# Substitutions in a nanobody against the toxin RelE

The target is the bacterial addiction module toxin RelE: MDYFGFTETQRFVKRAENLLGADVVSEIQLYLCKYPDDGAVIPASSGIRKLRWSASGRGKRGGARIIYYFADIAGRILLLDIYAKNEKENLAAKDLRELKNAVDFWLGEIEKSGEIR

The starting nanobody, numbered sequentially along its chain: QVQLVESGGGSVQAGGSLRLSCAASGNTSSVKIMGWFRQAPGKEREGVAALPTKFELLYYADSVKGRFTVSLDNAKNTVYLQMNSLKPEDTALYYCAASRKISRGFWREPEEYDYWGQGTQVTVSA

The two are predicted to dock like this:
Amino acid sequence: MDYFGFTETQRFVKRAENLLGADVVSEIQLYLCKYPDDGAVIPASSGIRKLRWSASGRGKRGGARIIYYFADIAGRILLLDIYAKNEKENLAAKDLRELKNAVDFWLGEIEKSGEIR
Amino acid sequence: QVQLVESGGGSVQAGGSLRLSCAASGNTSSVKIMGWFRQAPGKEREGVAALPTKFELLYYADSVKGRFTVSLDNAKNTVYLQMNSLKPEDTALYYCAASRKISRGFWREPEEYDYWGQGTQVTVSA
């Protein structure tokens, strides 16, 4: 049984597989079970974090950025997005607003259900 | 007002893969969540996977997590279920379902869904 409950967006899953291959989501989940707050909080994001990711054993592909939210008290993590480090420097304000809305929606579901889904 | 048509069922041996499709038509803009259910003989219908049409958060039953992937193509109003590493216990009639309302935390409850497909059979032999 996982130490944290994970939820992913469809965008995250598709992009992670495209960028880093089929097993990477599990690798990210295992890492975040050990270091759930390792990603730095993005300014003005209400707790959304950005984690720098280097895929071990993937050669010279370069790094990726994982965008996620750690609901500490609930013991749950939402994997929101991923992109290559050379794809963009920072999230645009419009994109960050949409991610904040997704987090708010997800937190509301956790609060009402009280369970990992 | 919303019609759901499943396809992609069939027979495979254990360890195999199948991909189910569910095309939605009619007043599809009213749909807030789509999902997959299954029912084996003598058992109750159970939720397998679902995703809201907004934000597209992915929900799975514990028994299929890591093996099944639900996805949505909003442009085609089609939800898919990719089933990998199939086991004999996955044998069931699989139904596509849709709801005009999101009842938070209850995605796996059949009574929360307004529209249903006719089902497509998946048979996994040992």

All structures, and all judgments of whether binding rises, falls or holds, are computed rather than measured.

## 1. Variant F55Y+L58A+W107S

In the nanobody's CDR2, F55 rests against target N101, A102 and F105, while L58 forms a backbone hydrogen bond with target E8 and touches T9 and Q10. W107, in CDR3, has no consistent contact. The result is a large predicted loss. No reliable binding mode emerges, so no single substitution can be blamed.

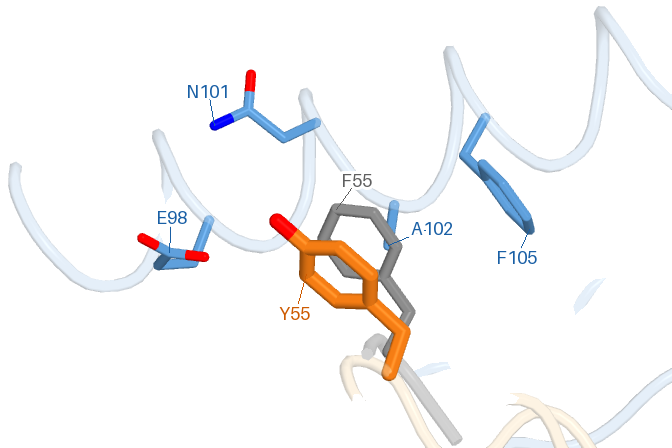
F55Y overlaid on the earlier pose near target N101, A102 and F105, with the old side chain gray, the new orange and target residues blue. Each close-up shows one of several predicted models, with close polar atoms joined by dashes; the description keeps to bonds found in a majority of the models.

## 2. Variant F55N+L57I+G105E

Beside F55, CDR2 residue L57 lies against target L78, F105 and W106; the nanobody's G105, in CDR3, makes no lasting contact. This variant is predicted to bind far more weakly. Its placement is uncertain, although losing an aromatic ring or a flexible glycine could contribute.

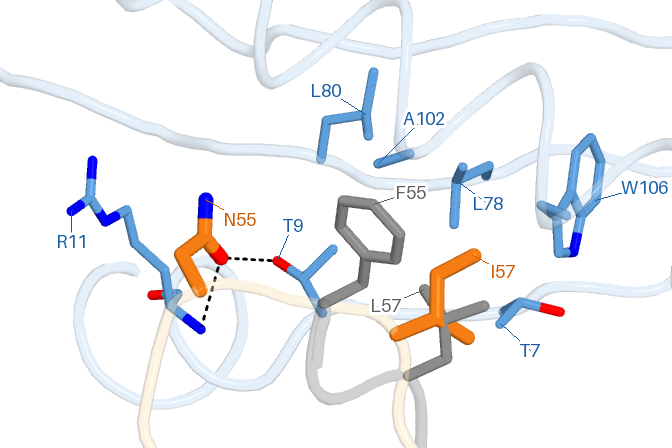
L57I and F55N near target L78, A102 and W106.

## 3. Variant P52V+R104Y

P52 in CDR2 touches target F105, and R104 in CDR3 touches target G108. Replacing both gives a large predicted gain, and the pair is carried forward. V52 retains its contact, while Y104 reaches both F105 and G108. A flat ring plausibly suits the exposed helix surface at a glycine, but valine may also contribute.

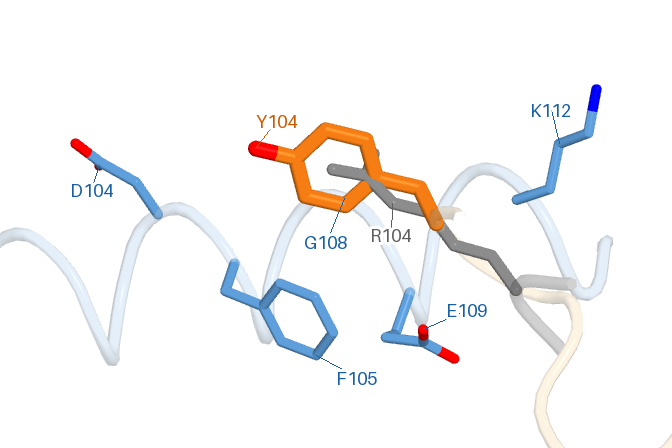
R104Y beside target F105, G108 and K112.

## 4. Variant E56Y

CDR2 residue E56 lies against target Q10, and their backbones share a hydrogen bond. With tyrosine, predicted binding is reduced. Both contacts survive, but the nanobody's G105 loses a backbone hydrogen bond to target E109. Removing a negative charge near target R11 may also matter.

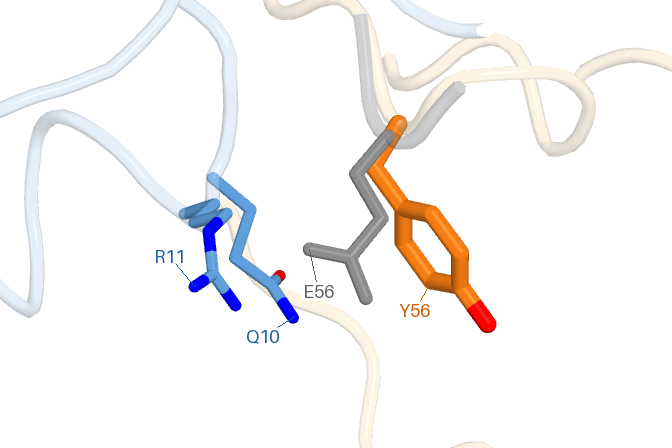
E56Y beside target Q10 and R11.

## 5. Variant S103R

S103 in CDR3 only grazes target E109. Arginine leaves predicted binding essentially unchanged and is not retained. It reaches target I116, near the chain's end, a contact that apparently adds little.

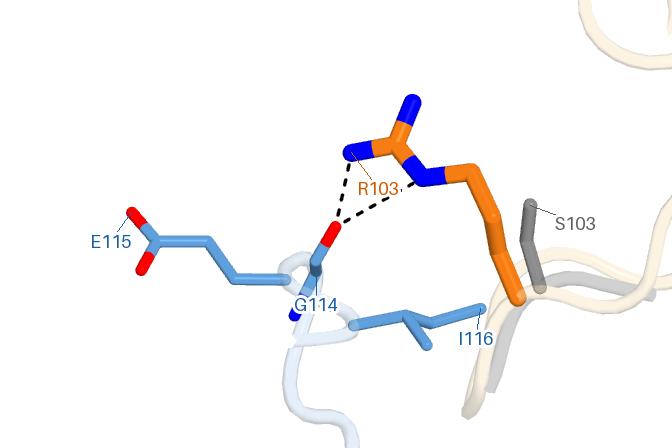
S103R near target E115 and I116.

## 6. Variant K101R+F106K+W107S

Among these CDR3 residues, K101 has no regular partner, while F106 and W107 brush target E109. The modelled interaction gets much weaker. S107 hydrogen-bonds to target E109 and the nanobody's K54 forms a salt bridge with target E98, but the nanobody moves. Its F55 leaves target N101 and F105, and L58 loses its backbone bond to E8, losses that probably outweigh the new contacts.

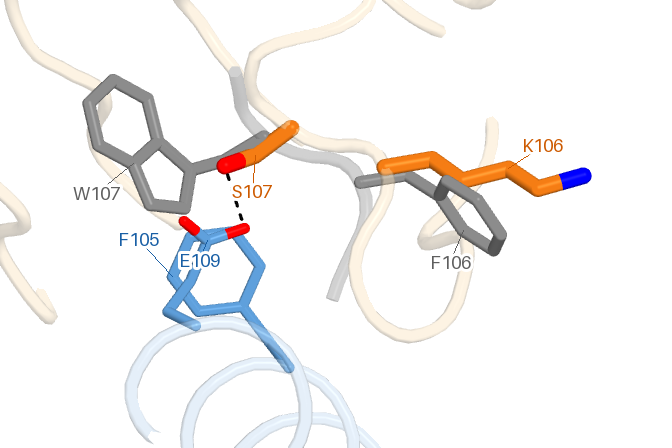
W107S and F106K near target F105 and E109, with the old binder overlaid on the new pose.

## 7. Variant W107S

Here only W107, with its marginal contact to target E109, is replaced. The substitution is computed to be favorable and joins the best design so far. Serine hydrogen-bonds to E109, suggesting that a small hydroxyl suits this carboxylate better than a bulky indole. The predicted loss in variant 6 therefore seems to require K101R, F106K or both.

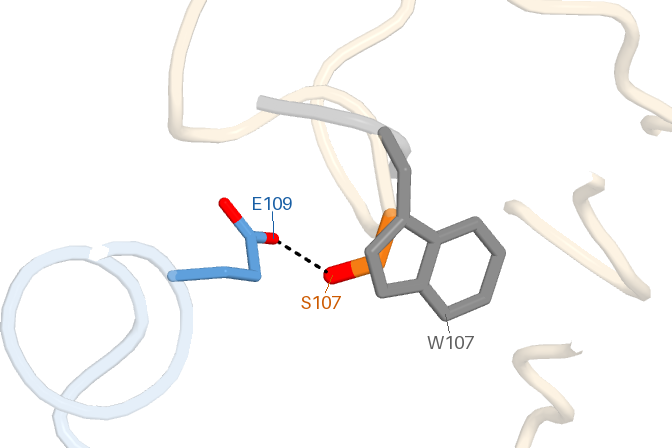
W107S beside target E109.

## 8. Variant F55Y+F106K

The nanobody's F55 still contacts target N101, A102 and F105, and its F106 now lies against target F105 and E109. This pair brings a predicted loss. Y55 keeps all the partners, and framework L72 gains a backbone hydrogen bond to target K14, but K106 only skims E109. Lost CDR3 packing is a possible cause, though the hydroxyl's effect is not isolated.

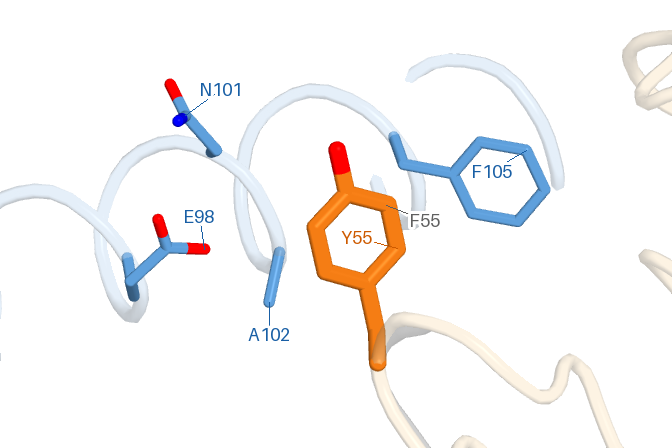
F55Y near target N101, A102 and F105.

## 9. Variant F55I+L57V+F106T

All three original residues touch target F105, with L57 also reaching target L78. Predicted binding is sharply reduced, and no dependable pose is found. Smaller, β-branched side chains may be unable to cover this hydrophobic surface together.

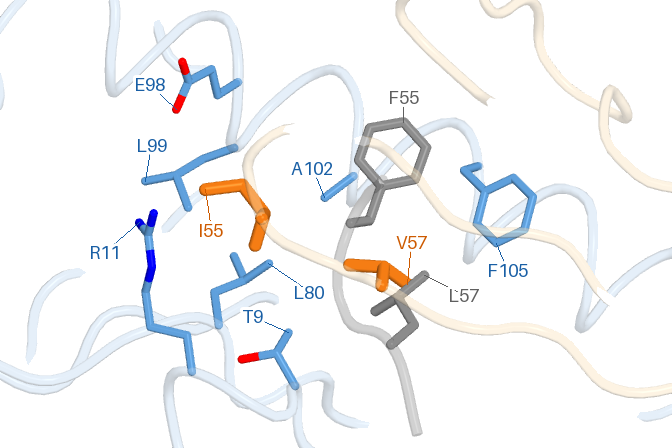
F55I and L57V near target T9, A102 and F105.

## 10. Variant F55Y+I102L+F106K

This repeats variant 8 and also replaces CDR3 residue I102, which touches target F105. Predicted binding roughly matches the best design so far, which stays in place. Y55 and L102 preserve their predecessors' contacts, K106 makes no steady contact, and the nanobody's Y59 gains one with target W106. Comparison with variant 8 suggests that leucine offsets the other substitutions, perhaps by fitting better against F105.

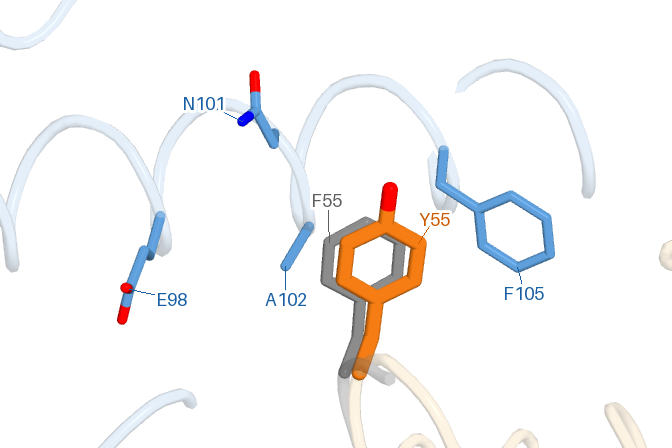
F55Y alongside target E98, N101, A102 and F105.

## 11. Variant L57I

The nanobody's L57 sits against target L78 and F105. Its isomer leaves the modelled interaction about as strong and is not adopted. Isoleucine keeps F105 and trades L78 for target W106, apparently an even hydrophobic exchange. This points toward F55N or G105E as the trouble in variant 2, although the background differed.

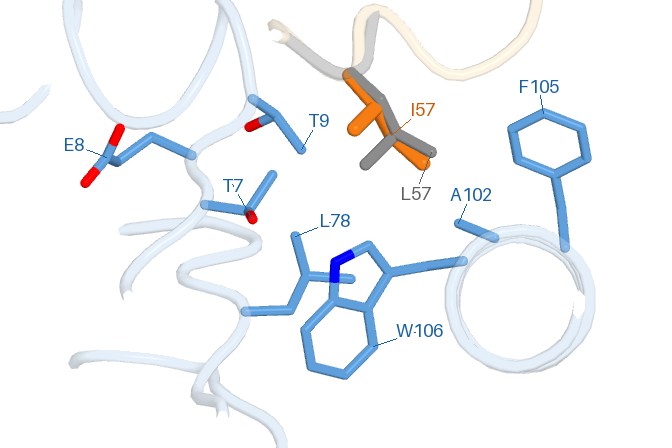
L57I among target L78, F105 and W106.

## 12. Variant F55L+L57R+L58Q

F55 and L57 cover the surface around target F105, while L58 runs along target E8, T9 and Q10. The combination is computed to be strongly unfavorable, with no trustworthy pose. Placing arginine's charge in a hydrophobic patch is one plausible cause among several.

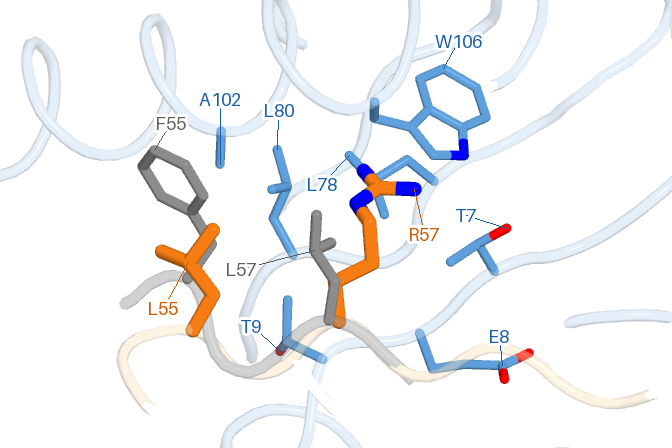
L57R and F55L overlaid on the earlier pose near target L78, A102 and W106.

## 13. Variant L58H+Y104Q

L58 pairs with the backbone of target E8, and Y104 now spans target F105, G108, E109 and K112. A large predicted loss follows, and the model cannot place the nanobody reliably. Glutamine may not replace the ring's broad surface, or histidine may disturb the strand pairing.

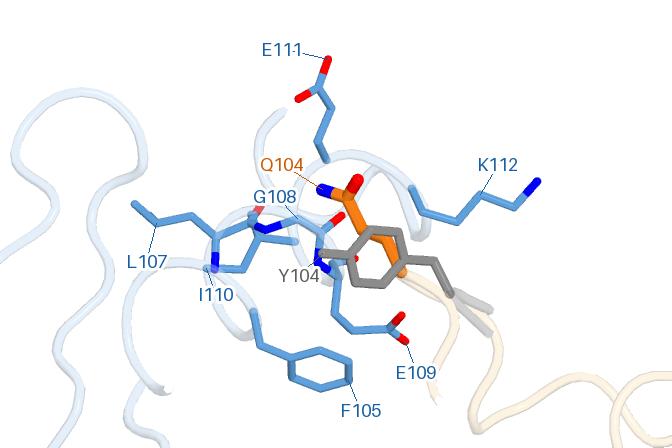
Y104Q overlaid on the earlier pose near target F105, G108, E109 and K112.

## 14. Variant F55I

The ring contacting target N101, A102 and F105 is now replaced on its own. The nanobody is predicted to bind much more weakly. The pose changes, moving I55 to target T9, R11 and L99, while L57 leaves target L78 and L58 loses its bond to E8. The ring thus appears to position CDR2, and its removal could alone explain variant 9.

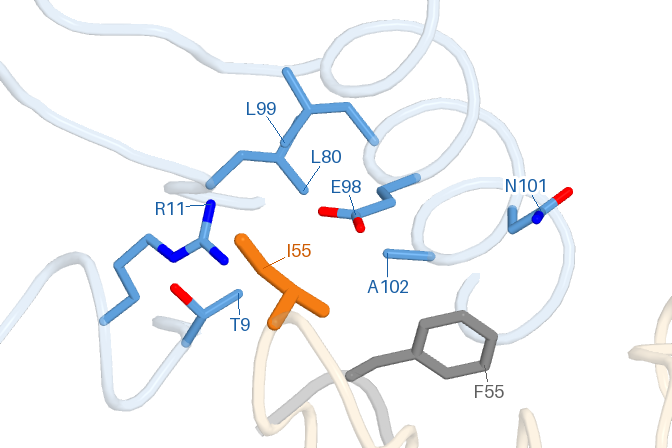
F55I near target T9, R11 and L99.

## 15. Variant T53V+I102L+R108F

I102 touches target F105, whereas T53 in CDR2 and R108 in CDR3 have no steady partners. Predicted binding is improved, and all three substitutions are kept. L102 stays on F105, V53 and F108 make no consistent contact, and the nanobody's E56 gains a salt bridge to target R11. Variant 10 hints at a role for leucine, but the contacts do not apportion the gain.

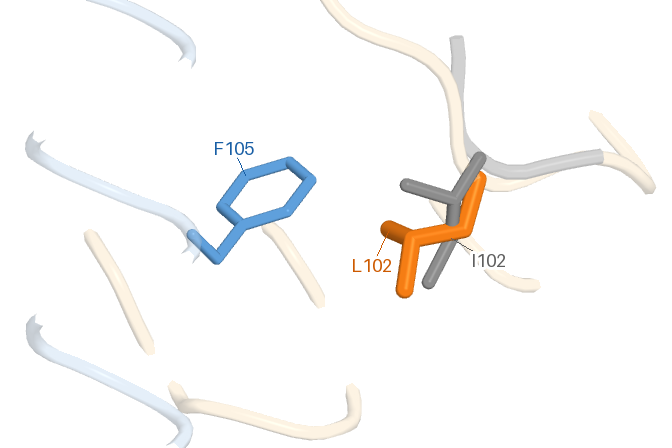
I102L against target F105.

## The final design and what RelE favors

The best design overall carries P52V+T53V+I102L+R104Y+W107S+R108F. It has a confidently modelled interface and is predicted to bind far more tightly than the starting nanobody.

Its sequence is: QVQLVESGGGSVQAGGSLRLSCAASGNTSSVKIMGWFRQAPGKEREGVAALVVKFELLYYADSVKGRFTVSLDNAKNTVYLQMNSLKPEDTALYYCAASRKLSYGFSFEPEEYDYWGQGTQVTVSA

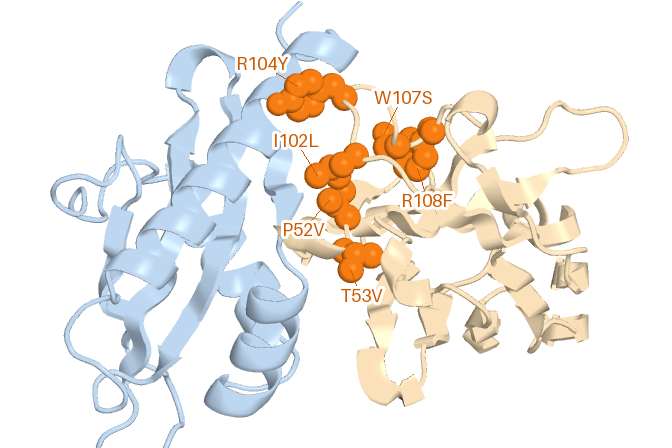
The final complex, with the target pale blue, the binder pale orange and side chains that differ from the start as orange spheres.

The predictions favor a hydrophobic cluster around target F105, formed by nanobody V52, F55, L57, L102 and Y104. Position 55 appears to need an aromatic ring, position 57 accepts leucine or isoleucine, and tyrosine at 104 covers the helix at target G108 and K112. Along the target's E8 to R11 stretch, they favor preserving the backbone bonds from L58 and E56, with an acidic side chain at 56 facing R11. Near target E109, they favor serine over tryptophan at 107 and retain G105's backbone hydrogen bond.

The predictions argue against isoleucine at 55 and tyrosine at 56. Replacing L58, or introducing charge at 57, 105 or 106, also looks risky, although these were tested only in combination.